Recognizing a helical surface on the anti-sigma F factor antagonist

A protein surface that mixes nonpolar side chains with glycines, serines and basic residues poses a problem of both shape and solvation: a partner must fit uneven ground while compensating for the water it strips from polar groups. The anti-sigma F factor antagonist from Clostridia presents such a site, approached here by a 65-residue minibinder. Every structure and every effect on binding described below is computed rather than measured.

Target sequence: MYIEFCKSEDKLIIKLTGELDHHSAEEVRNKIDDRLERTGYNKVILDFSNVNFMDSSGIGVVIGRYKKISMRKGQICIANVQESVKRVFELSGMFKIIKLYKSVQEAIEVI

Starting binder: DVEIAYLLIKEVRRSEGMTEELKDYMIDFAESFIKREKLGLLSKKDKKFMKNILKAFMKFVLFDN

In silico complex, binder last:
């Protein structure tokens, strides 16, 4: 799992690459939390364009970050979810609480 | 087996560190699992996956991951 951080105005874009699962979940959690603590961003876009697999551990990571951002009255959303990963979000009902956008640019314009 | 879902609902209601939106989401997920399982609407694969999500939510609620 590889993580890239990009900025667009007051928004932090977190690009995830690889598999978000039991093996990568702790690393992803720790790296995102460290960046959020150091930078103080309250608007976050999770870019899933290069995530080709996710399991229930990944759902936990996403929900945990949703809680952290919500507690400081911020916003978090997801962009670029591949078809191979959409079932995980659908089965968990995640899109009821975290909005999905087709692209990072679309998310930037709305949040 | 729906016991983990009932346990999750209990722990979510006890939690003081979550917004009402997040509590409602987790409770709704657990209640949906209970309903679908009792009606026989879940495949073996989907049931296993949803149980793993319930376990992930339980770890989150208890340990704040």
């Amino acid at each position: 799992m590889y993580i890239e951080f990009c900025k667009s105005e007051d928004k932090l874009i977190i690009k995830l690459t690889g598999e978000l699962d039991h093996h990568s979940a702790e690393e992803v959690r720790n790296k995102i939390d460290d960046r959020l603590e150091r930078t103080g961003y309250n608007k976050v876009i999770l870019d899933f364009s290069n995530v080709n697999f996710m399991d229930s551990s990944g759902i936990g990571v996403v929900i945990g970050r949703y809680k952290k951002i919500s507690m400081r009255k911020g916003q978090i959303c997801i962009a670029n979810v591949q078809e191979s990963v959409k079932r995980v979000f659908e089965l968990s009902g995640m899109f009821k609480i975290i909005k999905l956008y087709k692209s990072v640019q679309e998310a930037i314009e709305v949040i | 087996d729906v016991e983990i879902a009932y346990l999750l609902i209990k722990e979510v209601r006890r939690s003081e560190g979550m917004t009402e939106e997040l509590k409602d989401y987790m409770i709704d997920f657990a209640e949906s699992f209970i309903k679908r399982e009792k009606l026989g609407l879940l495949s073996k694969k989907d049931k296993k996956f949803m149980k793993n999500i319930l376990k992930a939510f339980m770890k989150f609620v208890l340990f704040d991951n």

Each variant is compared with the incumbent, the best design up to that point. With D to L at position 64, predicted association is on par with the starting design, which is retained. The aspartate, in a binder loop, forms a salt bridge with target K67, whereas leucine simply rests against that lysine. The backbone hydrogen bond from binder G17 to K67 also disappears, without evident cost.

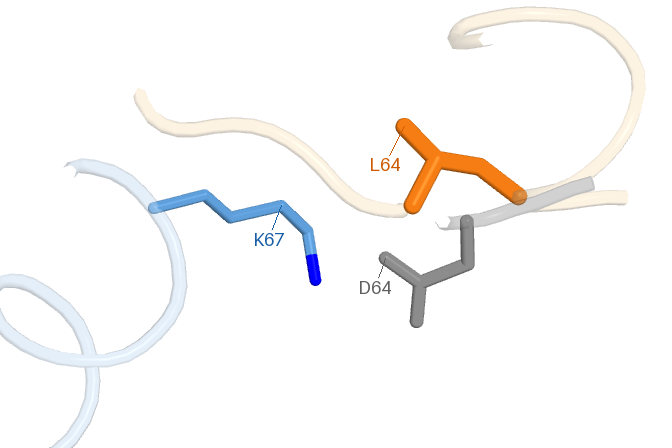
D to L at position 64, with the old side chain gray, the new one orange and target K67 blue. Each close-up shows one of several predicted models, with close polar atoms joined by dashes; the discussion ignores those that don't recur across predictions.

F to A at position 57 makes for a far worse predicted binder and is discarded. From the binder's third helix, phenylalanine lies against target I59 and I63, while alanine keeps no lasting contact. A methyl group probably leaves this nonpolar patch poorly covered.

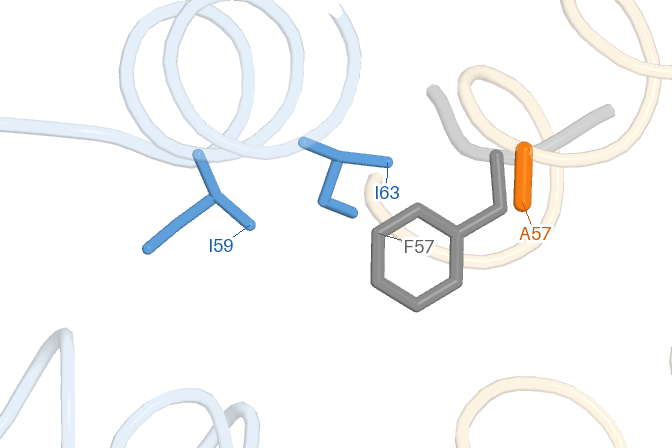
F to A at position 57, with target I59 and I63.

Carrying M to K at position 18, the modelled complex appears as stable as the incumbent, and methionine stays. This loop position previously had no persistent contact. Lysine reaches target K67 but brings like charges together, so packing and repulsion may offset each other.

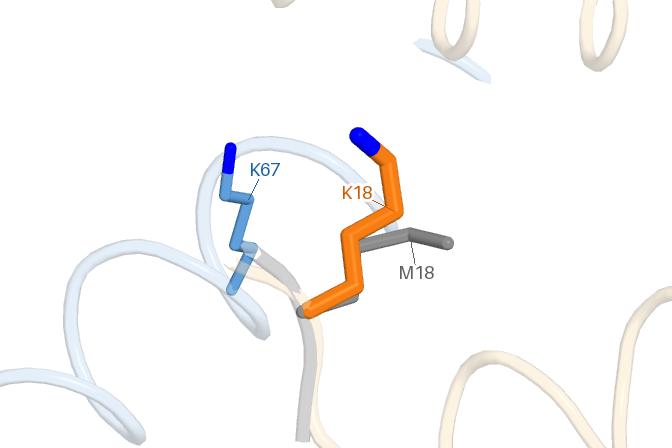
M to K at position 18, with target K67.

For the binder carrying Y to L at position 25, association is predicted to be disfavored, so tyrosine remains. From the second helix, it touches target I63, G93, M94 and I97 and hydrogen bonds to the backbone of S92. Leucine gives up I63 and the hydrogen bond, suggesting that nonpolar character alone is insufficient here.

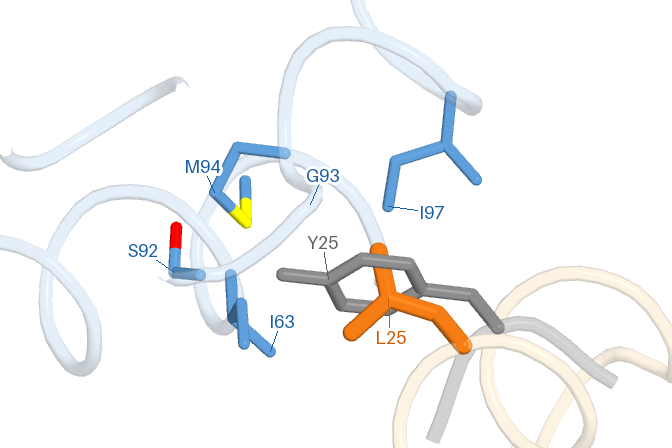
Y to L at position 25, with target I63, S92, G93, M94 and I97.

A to E at position 56 makes for a better predicted binder, which becomes the incumbent. Alanine, on the third helix, only grazes target S56, whereas glutamate lies against target S56 and S57. The longer side chain plausibly closes a gap, with a polar end suited to the neighboring serines.

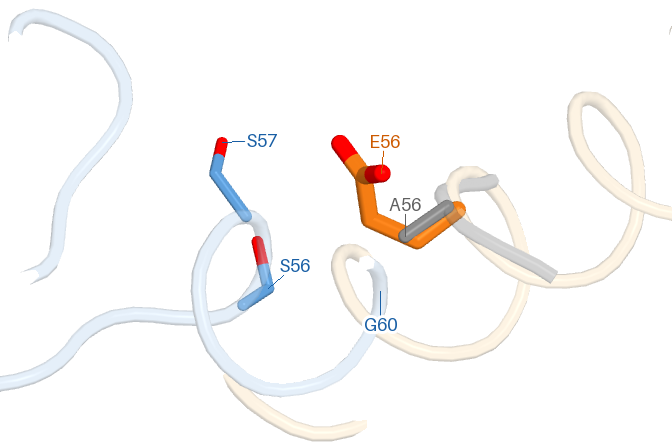
A to E at position 56, with target S56, S57 and G60.

With F to L at position 29, computed stability matches that of the incumbent, which stands. Either side chain reaches from the second helix to target S92, so this contact does not seem to require a ring.

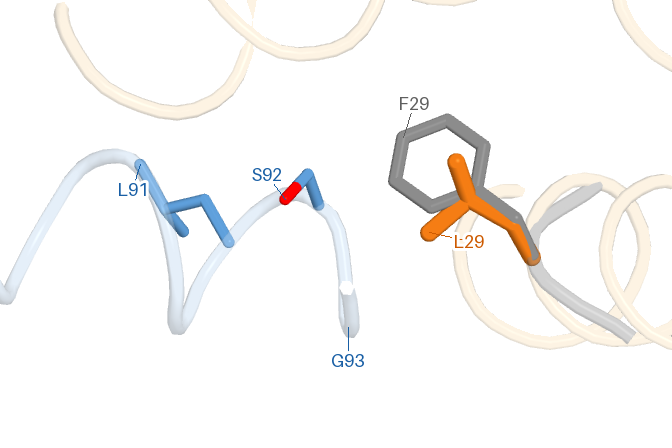
F to L at position 29, with target L91, S92 and G93.

With Y to I at position 25, predicted association is strongly disfavored, and the variant is dropped. Isoleucine keeps target G93 and I97 and picks up K96, but loses I63, M94 and S92, hydrogen bond included. Binder D46 also loses its salt bridge to target R87. A short, branched side chain apparently cannot span the surface that tyrosine covers.

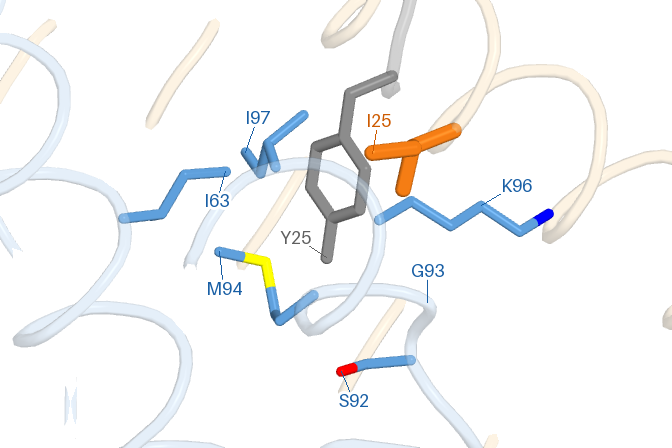
Y to I at position 25, with target I63, S92, G93, M94, K96 and I97.

F to I at position 49 is expected to give a better binder and is carried forward. Phenylalanine on the third helix touches target D55, S56, V88 and L91, while isoleucine retains only L91. The contacts alone do not explain the gain, though the ring may be awkwardly large for this space.

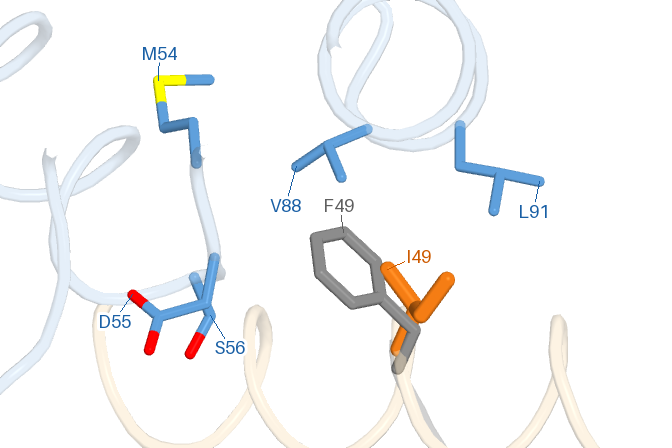
F to I at position 49, with target M54, D55, S56, V88 and L91.

Carrying D to W at position 46, the modelled complex appears less stable than the incumbent, so aspartate is kept. Both residues meet target L91 from the third helix, but tryptophan cannot form the salt bridge with target R87. That loss is a likely cause, although binder F57 also parts from target I63.

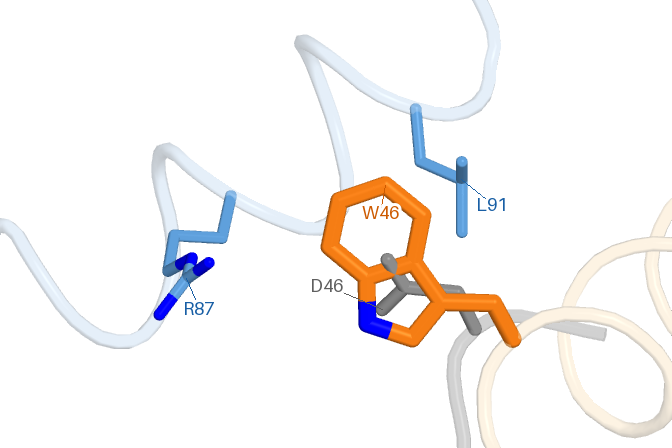
D to W at position 46, with target R87 and L91.

For K to E at position 55, predicted association is level with the incumbent, and lysine stays. Neither residue engages the target steadily, which probably explains why this third-helix position tolerates a reversal of charge.

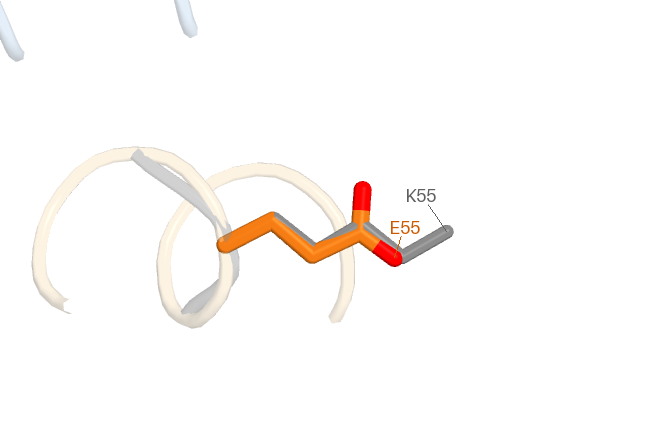
K to E at position 55, with no target residue near enough to be drawn.

G to W at position 17 leaves predicted binding essentially unchanged and is not adopted. The loop glycine hydrogen bonds through its backbone to target K67, and tryptophan trades that bond for packing against the lysine. Binder L22 and F57 lose touch with target K67 and I63, respectively, perhaps cancelling any benefit of the added bulk.

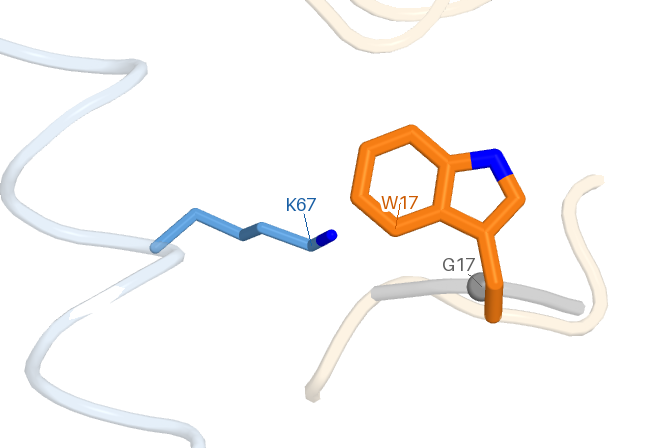
G to W at position 17, with target K67.

With F to H at position 57, the computed complex appears as stable as the incumbent, which keeps phenylalanine. Histidine only brushes target I59 and I63, so the contacts do not readily account for this tolerance. Set beside the alanine variant, it suggests that filling the space with a ring matters more than close nonpolar packing.

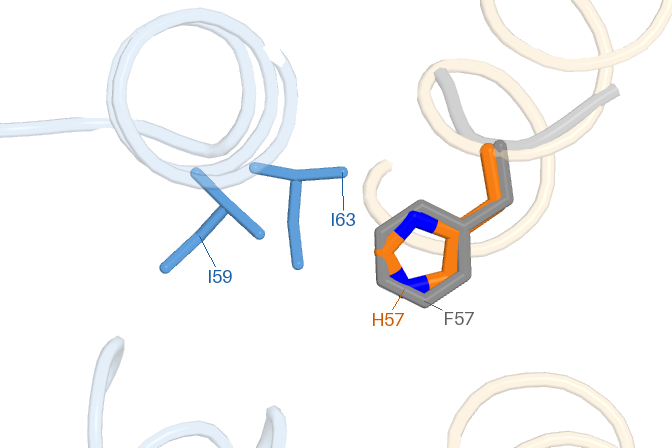
F to H at position 57, with target I59 and I63.

For the binder carrying R to L at position 36, expected association is on par with the incumbent, which is retained. The second-helix arginine sits near the like charge of target R87, and leucine makes no lasting contact. Any repulsion relieved is presumably weak.

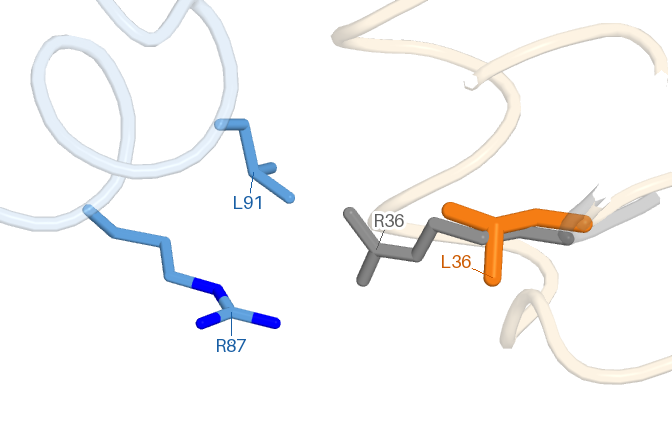
R to L at position 36, with target R87 and L91.

D to Q at position 64 makes for a comparable predicted binder, and aspartate remains. A hydrogen bond replaces the salt bridge to target K67. As with leucine here, the negative charge seems dispensable.

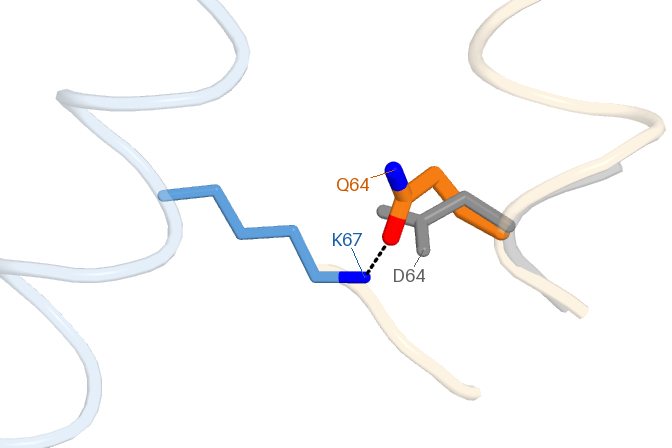
D to Q at position 64, with target K67.

Carrying I to V at position 49, the modelled complex is about as stable as the incumbent, so isoleucine stays. Valine preserves the contact with target L91, consistent with a compact, branched side chain being enough.

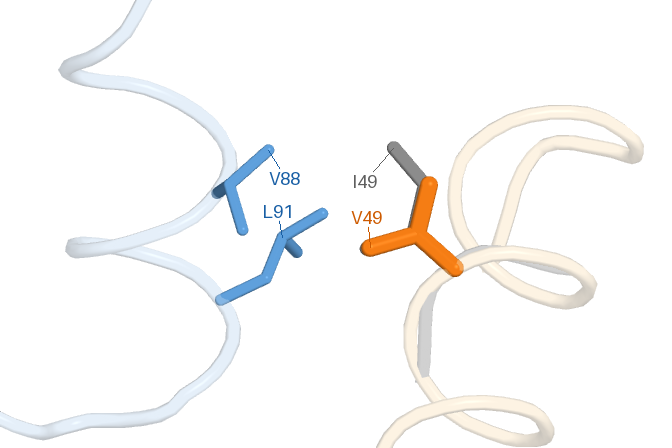
I to V at position 49, with target V88 and L91.

With T to I at position 19, predicted association matches the incumbent, and the substitution is set aside. Isoleucine reaches from the loop to target Y66, where threonine had no steady partner. The gain may be balanced by the lost hydrogen bond from binder G17 to target K67 and the lost packing of binder F57 against target I63.

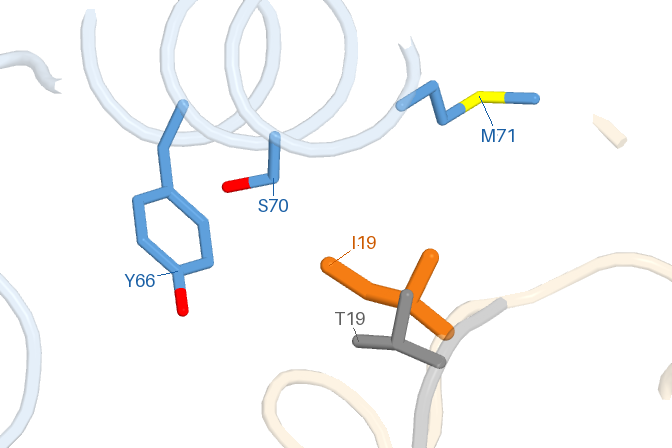
T to I at position 19, with target Y66, S70 and M71.

F to I at position 60 yields a better predicted binder and a new incumbent. Phenylalanine on the third helix lies against target I63, G64 and K67. Isoleucine keeps I63 and G64, adds target G60, and hydrogen bonds through its backbone to K67. Glycines leave the target helix exposed, and a smaller side chain may let the binder settle closer. Rearrangements nearby may also contribute: binder M18, T19 and D64 gain contacts with target K67, S70 and K68, respectively, while binder G17 releases K67 and binder L22 leaves I63.

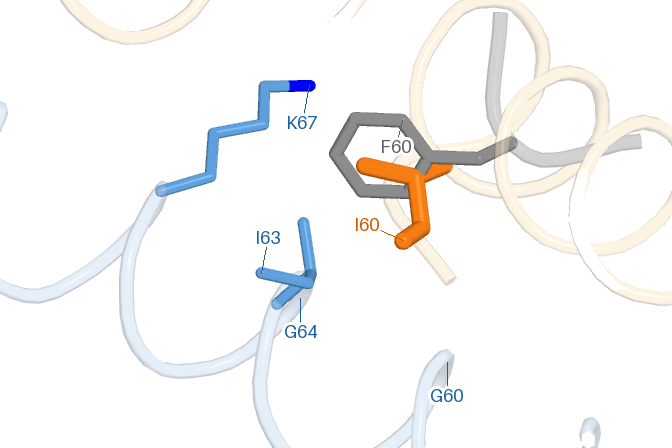
F to I at position 60, with target G60, I63, G64 and K67.

With Y to K at position 25, the computed complex appears less stable than the incumbent, and tyrosine is kept. Lysine reaches target M94, K96 and I97 but gives up I63, G93 and S92, including the hydrogen bond. A flexible, charged chain seems a poor substitute for a flat ring tipped with a hydroxyl.

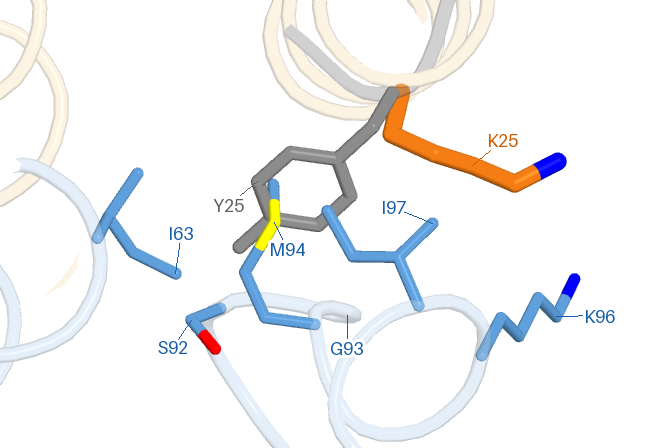
Y to K at position 25, with target I63, S92, G93, M94, K96 and I97.

The best design of the series combines A to E at position 56, F to I at position 49 and F to I at position 60. It is predicted to be a far better binder than the starting design, and its interface is modelled with confidence.

Final binder: DVEIAYLLIKEVRRSEGMTEELKDYMIDFAESFIKREKLGLLSKKDKKIMKNILKEFMKIVLFDN

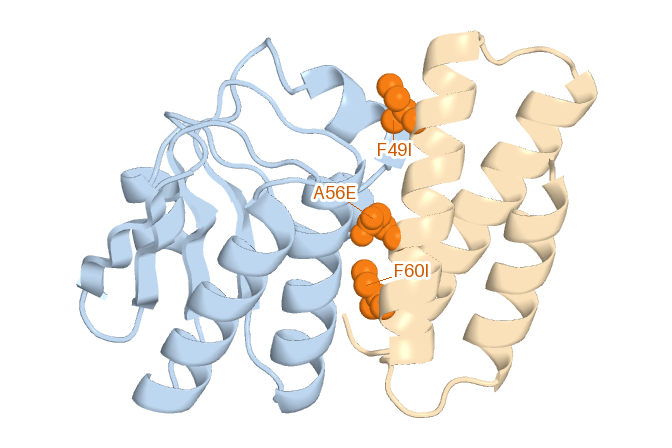
The whole final complex, with the target pale blue, the binder pale orange and the side chains that differ from the start as orange spheres.

The predictions favor a binder that places its rings selectively. Binder Y25 covers the target surface around I63, M94 and I97 while hydrogen bonding to the backbone of target S92. Binder position 57 suits a ring facing target I59 and I63, with histidine serving about as well as phenylalanine. Elsewhere, branched aliphatic residues fare better than phenylalanine: isoleucine or valine at binder position 49 against target L91, and isoleucine at binder position 60 over target G60 and G64.

Among polar residues, the predictions favor binder E56 beside target S56 and S57, and binder D46 paired with target R87. They argue against leucine, isoleucine or lysine at binder position 25, alanine at 57 and tryptophan at 46. The substitutions tried at binder positions 17, 18, 19, 29, 36, 55 and 64 make little computed difference, so an added contact is not in itself a reason to expect tighter binding.